Scientist: Which surface does the binder cover, and on what protein?

Colleague: A largely helical patch with adjoining loops, mixing charged and hydrophobic side chains, on 2-phosphoglycerate kinase from Candidatus Kaiserbacteria. All structures and binding changes here are computed predictions, not observations.

Scientist: The target sequence is: MYPNVQKYNKMWSQGKIDRPLVVLIGGYAGTGKSTLAKQLLDQFPFTNILQTAVLRAILRMFISREKNPFLYVHTYDLPIIDVGERTVSLYDRYRAQVEPIAMSINKIVEFAGTEKQQRIIEGAHVLPEFLHIEPSVIPVEIYLKVSDVDLHKRTIAGPTHNRTLSTRQFKTARAIHDQIIKDAKSMGKEVYEIDEAYSKAMRYIDISLERYFDLEIHLADFFGALADVYRIDTSEARGA

The starting nanobody, numbered sequentially rather than by an antibody scheme, is: EVQLVESGGGLVQAGGSLRLSCVASGITISDHYMAWYRQPPGNERDWVATIFTSGAKYADSVKGRFTVSRDNAKNTLYLQMNSLEPEDTATYYCWDFRGAIWGQGTLVTVSS

Predicted structure:
Amino acid sequence: MYPNVQKYNKMWSQGKIDRPLVVLIGGYAGTGKSTLAKQLLDQFPFTNILQTAVLRAILRMFISREKNPFLYVHTYDLPIIDVGERTVSLYDRYRAQVEPIAMSINKIVEFAGTEKQQRIIEGAHVLPEFLHIEPSVIPVEIYLKVSDVDLHKRTIAGPTHNRTLSTRQFKTARAIHDQIIKDAKSMGKEVYEIDEAYSKAMRYIDISLERYFDLEIHLADFFGALADVYRIDTSEARGA
Amino acid sequence: EVQLVESGGGLVQAGGSLRLSCVASGITISDHYMAWYRQPPGNERDWVATIFTSGAKYADSVKGRFTVSRDNAKNTLYLQMNSLEPEDTATYYCWDFRGAIWGQGTLVTVSS
């Protein structure tokens, strides 16, 4: 069903390929990111799932509330932050929360390439405008949405949290959700609904691996042709 | 106090070039991400480019024509715009994510 995934996994297990697959799953809370990530763990030798909320928690050890107050609230409370006389939009506030998290994401992906580790990273802080992915990995970006507002109200609360957002908090959540998806689409990224995510993600990963294999074949053919030219030159010298 | 001052805008014919500057004060630009955005007349603000600690990323509409850079000694972000098209007409803003602040903008008008 996914022949390039099967080929990649076989080659990886045999040590024949050392460019790690890195899957980045964006989209707002309640869009099914954690579910998709867990499903992908069954298909690939990822060591763990990195949730970007963990990065936000860690960064507060190094960046004070005075320097970046946006790191110190959940995204649905960004409007509460006192910015004084500055005119900033909701999404400007979100970008300010995301920036140091995105710097960390980019370094973690770079490290995955250096350490030859497949990784899966998921969170609302995965934004395409902030990702700067080195060629040492095979990157796959997937963004999840929930178009049905009533469904999103249920899924954002989560089955285990018993959390109810106020009307303002949910309005904030929908605004951020919609802008993430608008930006992802405008940058040509894959955007899927919660109920179709696994099958489309697996297909997109398979296609991404196919593109990687096609590139490797073309490079091997090019260098093979160069080697044949030199061998031909060397063989002619010997033939004397 | 954090301030961003954009300059270098003006009127230019299609095919021409401009270099925009964003001078920052109250912050040091060298260690994190900054961006350029633009607002065409009567439209919403659009992302143009982000500069990372090394490297940059560009919107498809400007890729290959625009280059973002910074001069750490002058604490200045630049946008080099080549092969300008009438669709590039906009007020251009630099953005500092830490301060969540926009500059006043600099108008670029590209005539046919």

The first step is T53W, in CDR2, where the threonine grazes the target's M103. Is that an improvement or a regression?

Colleague: A large predicted regression, with no reliable placement on the target. Tryptophan may be too bulky for this spot.

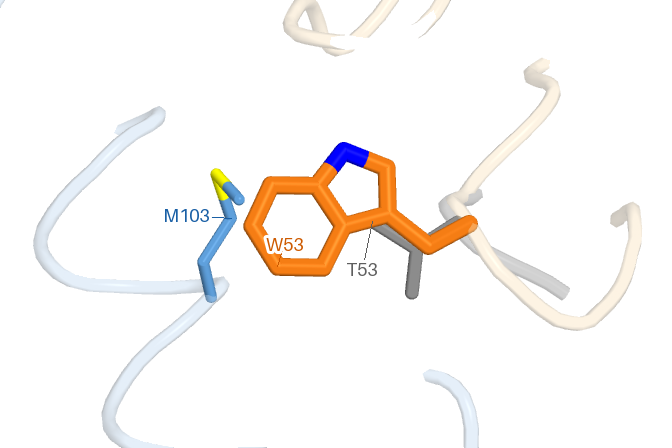
T53W near target M103, overlaid on the earlier pose, with the old side chain gray, the new one orange and target residues blue. These views use one predicted model apiece and draw its polar contacts as dashes; the discussion ignores those that don't recur across predictions.

Scientist: The binder's K57, in CDR2, hydrogen-bonds to the backbone of target P128 and L131, rests against M187 and sits near the like-charged K189. Does K57D make a better binder?

Colleague: No, a far worse one in the prediction, and its position is uncertain. Aspartate might suit K189, but it cannot donate lysine's hydrogen bonds, which probably matter more.

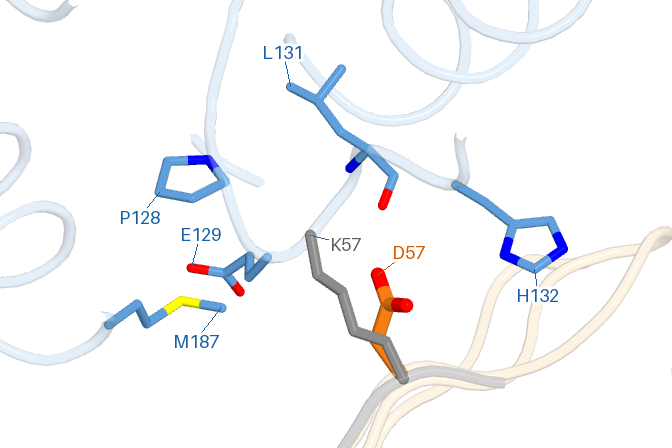
K57D overlaid on the earlier pose, with target P128, E129, L131, H132 and M187.

Scientist: G55 in CDR2 just brushes the target's H132. How would you characterise G55H?

Colleague: Predicted binding is badly impaired, and no dependable arrangement emerges. The loop may need glycine's small size or backbone freedom.

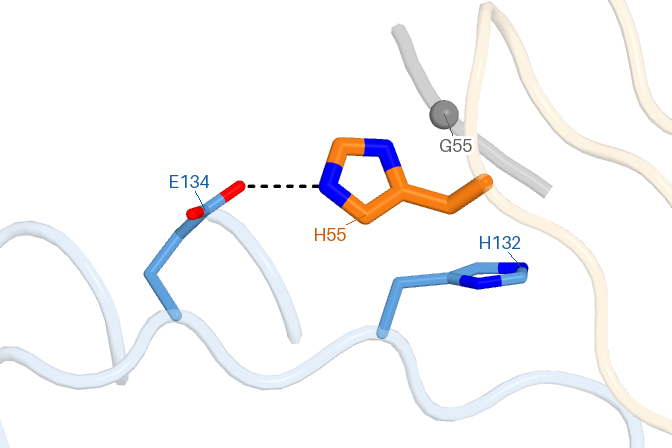
G55H with target H132 and E134.

Scientist: The next step combines S54I in CDR2 with W95K and F97N in CDR3. S54's backbone hydrogen-bonds to target H132, W95 lies against target D92, and F97 against target R95, E99 and F130. Does the set strengthen or weaken binding?

Colleague: It is predicted to weaken it greatly, leaving the new contacts unclear. Removing two aromatic side chains plausibly hollows out the interface, but no single replacement can be blamed.

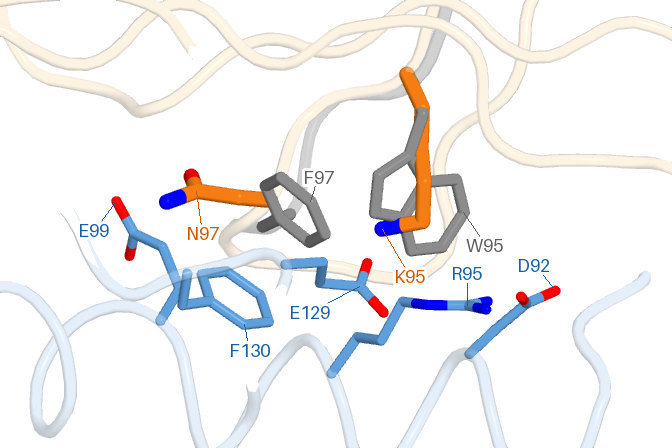
F97N and W95K overlaid on the earlier pose, with target D92, R95, E99, E129 and F130.

Scientist: Take S54D alone, at that serine bonded to target H132. Does binding rise?

Colleague: No, predicted binding falls, and the binder has no clear placement. A backbone bond needn't depend on the side chain, so the old contact doesn't explain this. Perhaps the loop tolerates larger residues poorly.

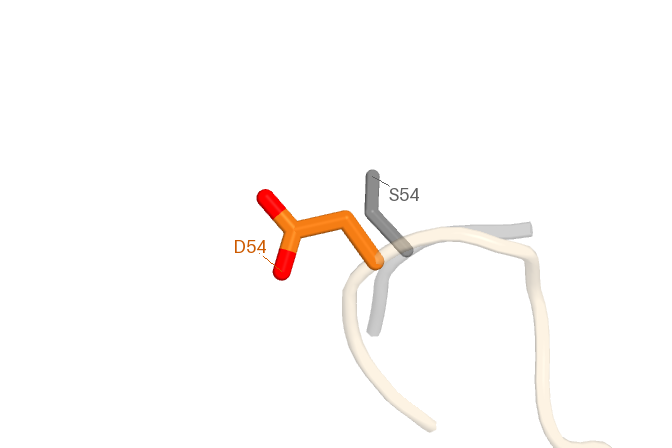
S54D, with no target residue close enough to draw.

Scientist: Y33 in CDR1 lies against target E99, A102, M103 and F130. It hydrogen-bonds to N106 and, through its backbone, to E99. Is Y33G a gain or a setback?

Colleague: A large computed setback, without a trustworthy bound structure. Glycine has neither the ring nor the hydroxyl, so it probably leaves this partly hydrophobic patch unfilled.

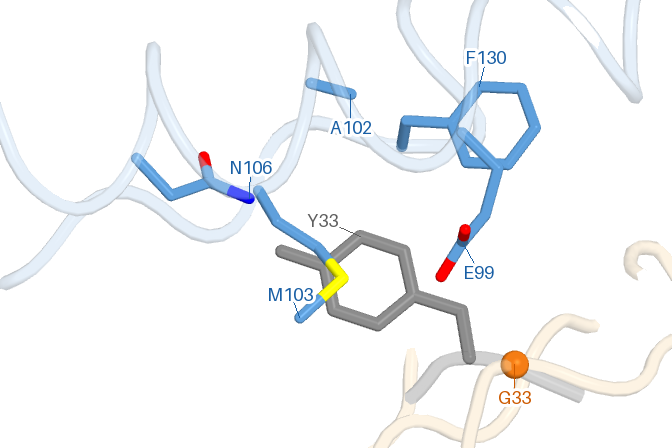
Y33G with target E99, A102, M103, N106 and F130.

Scientist: Back to the binder's T53 and its faint contact with target M103. Does T53S make it bind better?

Colleague: No, it is expected to bind worse, and its placement is unreliable. Since both larger and smaller residues lose, threonine's compact, branched shape may support the loop.

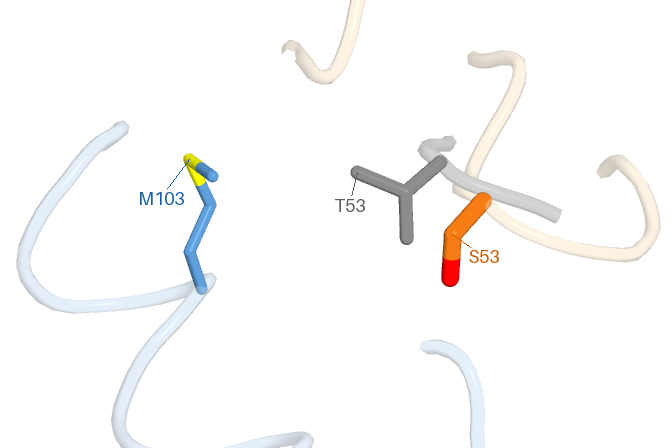
T53S with target M103.

Scientist: Now H32N in CDR1, with W95A and A100E in CDR3. H32 skims target E99, W95 covers target D92, and A100 meets target F70. What is the outcome?

Colleague: Severely impaired binding in the model, with no settled pose. Lost tryptophan packing or a new negative charge near target D92 could contribute, but the effects can't be separated. The starting nanobody remains the best design so far.

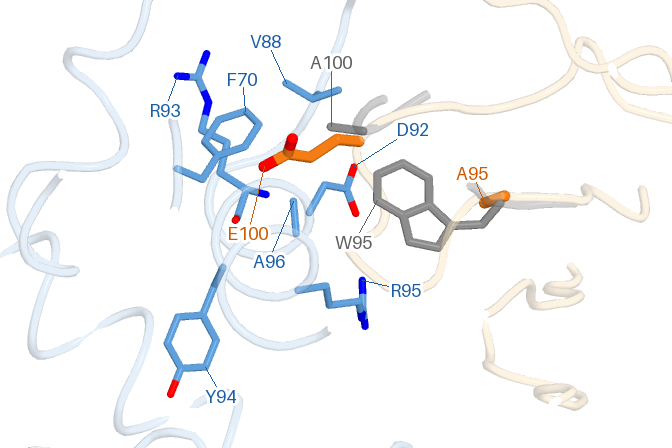
A100E and W95A overlaid on the earlier pose, with target F70, V88, D92, R93, Y94, R95 and A96.

Scientist: G99 in CDR3 hydrogen-bonds through its backbone to target R86. Is binding stronger or weaker with G99N?

Colleague: It is predicted to be much stronger, so G99N is carried forward. Asparagine keeps the same backbone bond. The binder's A100 trades target F70 for D92, while its W47 loses contact with target M187 and its W102 loses a hydrogen bond to target D92. Those changes don't readily explain the gain, though asparagine might favor a better-fitting CDR3 shape.

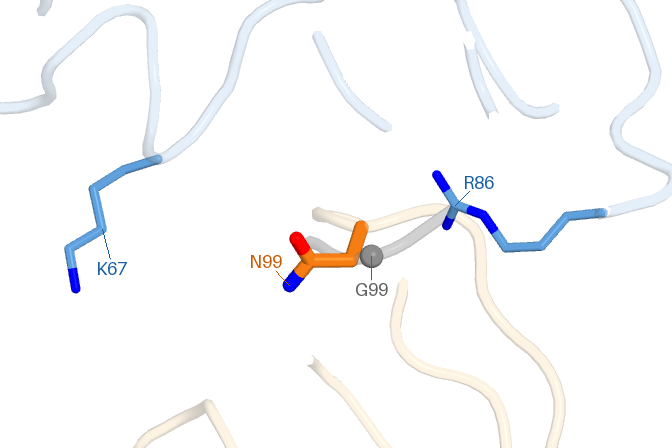
G99N with target K67 and R86.

Scientist: On that design, Y58A replaces a CDR2 tyrosine that has no lasting target contact. Does binding go up?

Colleague: No, computed binding drops sharply. Alanine makes no lasting contact either. The binder's Y37 gains a hydrogen bond to target E129, its E44 a salt bridge to target K182, and its W47 contact with target M187. However, its A100 loses a backbone bond to target R86 and contact with D92. The tyrosine may influence the fit indirectly.

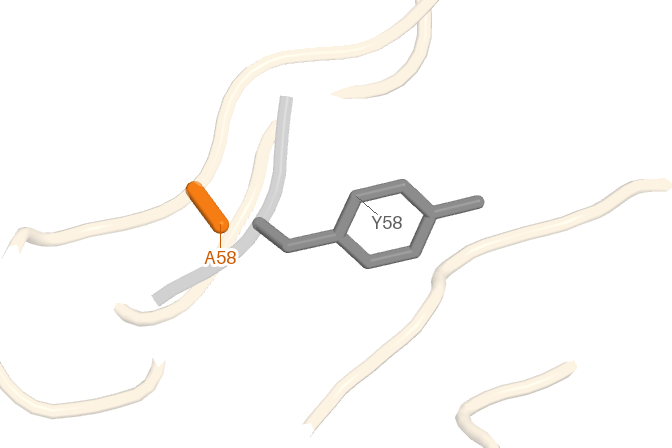
Y58A, with no target residue near enough to show.

Scientist: Next come G55R, R98N and A100K. G55 brushes target H132. In CDR3, R98 lies against target E99 in a salt bridge, and A100 has those contacts with target R86 and D92. Improvement or regression over the best design so far?

Colleague: A large predicted regression, with the pose unresolved. Losing the salt bridge or crowding two small positions with long, positive side chains could each be responsible.

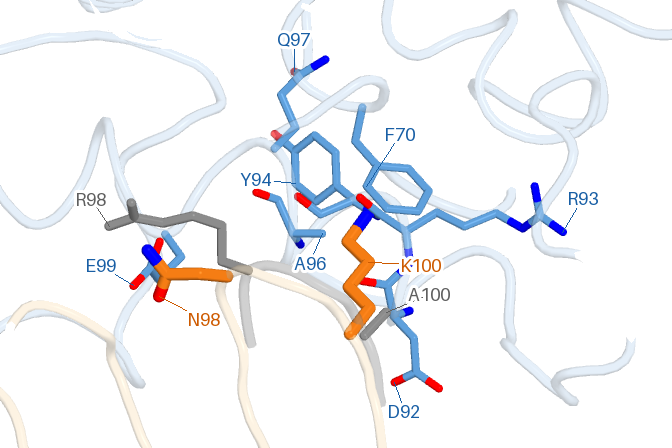
R98N and A100K overlaid on the earlier pose, with target F70, D92, R93, Y94, A96, Q97 and E99.

Scientist: Consider Y33F, N99L and I101N together. Y33 fills its patch and bonds to target N106. N99's backbone bonds to target R86, which I101 in CDR3 also touches. Is this a better binder?

Colleague: No, it is modelled as far worse and cannot be placed with confidence. Phenylalanine keeps the ring but lacks the hydroxyl, leucine may reshape CDR3, and asparagine removes isoleucine's nonpolar surface. Any of these might matter.

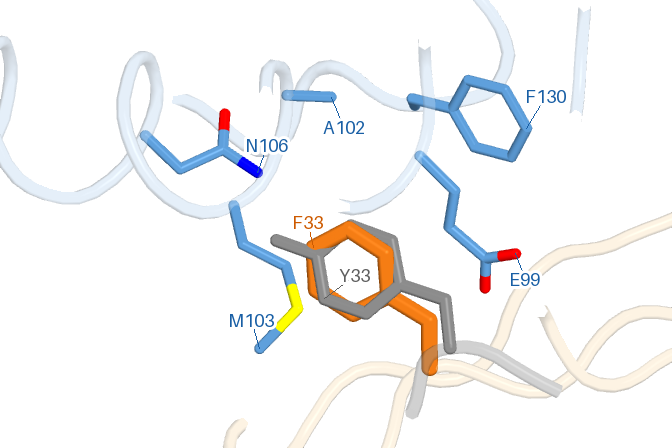
Y33F with target E99, A102, M103, N106 and F130.

Scientist: Still on the G99N design, take T28D, Y58A and W95K. Neither T28, in CDR1, nor Y58 touches the target consistently, while W95 lies against target D92. How would you describe the result?

Colleague: Predicted binding improves, and all three are carried forward. K95 forms a salt bridge with target D92, while D28 and A58 have no consistent contacts. In the framework, Y37 gains packing against target R95, W47 against target E129, and E44 a salt bridge to target K182. Pairing lysine with aspartate is a plausible benefit, but this step doesn't isolate it. Y58A loses alone and W95K appears in a losing combination, so context seems important.

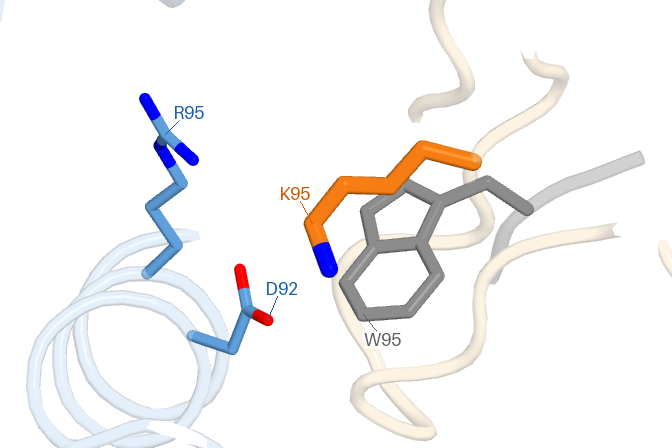
W95K with target D92 and R95.

Scientist: Now D31I, R98N and I101Y. D31 in CDR1 lightly touches target E99 and M103, R98 pairs with target E99, and I101 rests on target R86. Do they strengthen or weaken binding?

Colleague: They are predicted to weaken it greatly, and the binder shifts. I31 grazes target M103, and N98 meets target I63. Y101 bonds to the backbone of target E66 and lies against K67, P69 and V83. The binder's Y37 gains a hydrogen bond to target E99, and its R45 a salt bridge to target D92. But Y33 loses its hold on target E99 and A102. The new contacts probably can't compensate for that and the missing R98 salt bridge.

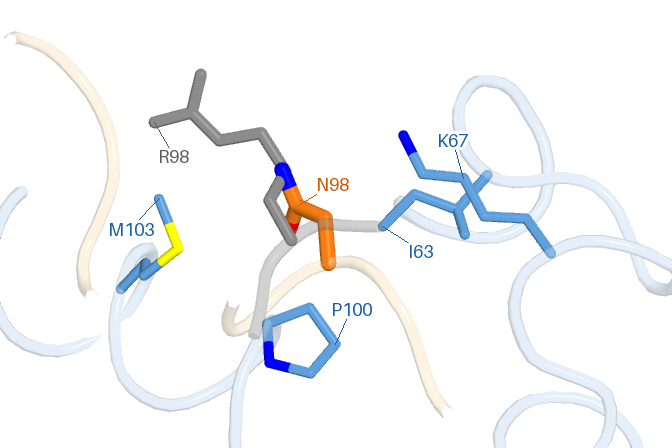
R98N, with the old binder overlaid on the new pose, beside target I63, K67, P100 and M103.

Scientist: Which design is best overall?

Colleague: The one carrying T28D, Y58A, W95K and G99N. It is predicted to bind far better than the start, with a confidently modelled interface. Its sequence is: EVQLVESGGGLVQAGGSLRLSCVASGIDISDHYMAWYRQPPGNERDWVATIFTSGAKAADSVKGRFTVSRDNAKNTLYLQMNSLEPEDTATYYCKDFRNAIWGQGTLVTVSS

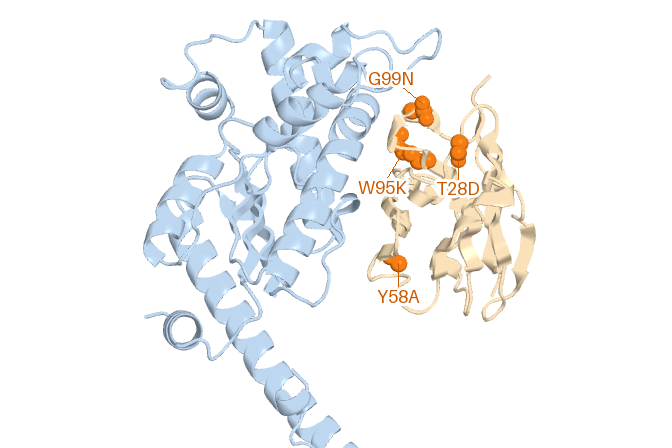
The whole final complex, target pale blue and binder pale orange, with side chains that differ from the start as orange spheres.

Scientist: So what does this target want from a binder?

Colleague: The predictions favor tyrosine at binder position 33, covering target A102, M103 and F130 while bonding to N106. They also favor lysine at 57, donating hydrogen bonds to the target backbone. The binder's aromatic Y37, W47, F52, F97 and W102 supply further packing, though none is replaced alone.

In CDR3, they favor asparagine at 99, the only isolated gain. The best design also pairs K95 and R98 with target D92 and E99, and keeps A100 and I101 by target R86, though that evidence comes from combined replacements.

They disfavor changing T53, adding bulk or charge at S54 or G55, reversing the charge at 57, and trimming Y58 on its own. Even a residue with little target contact can be costly to replace.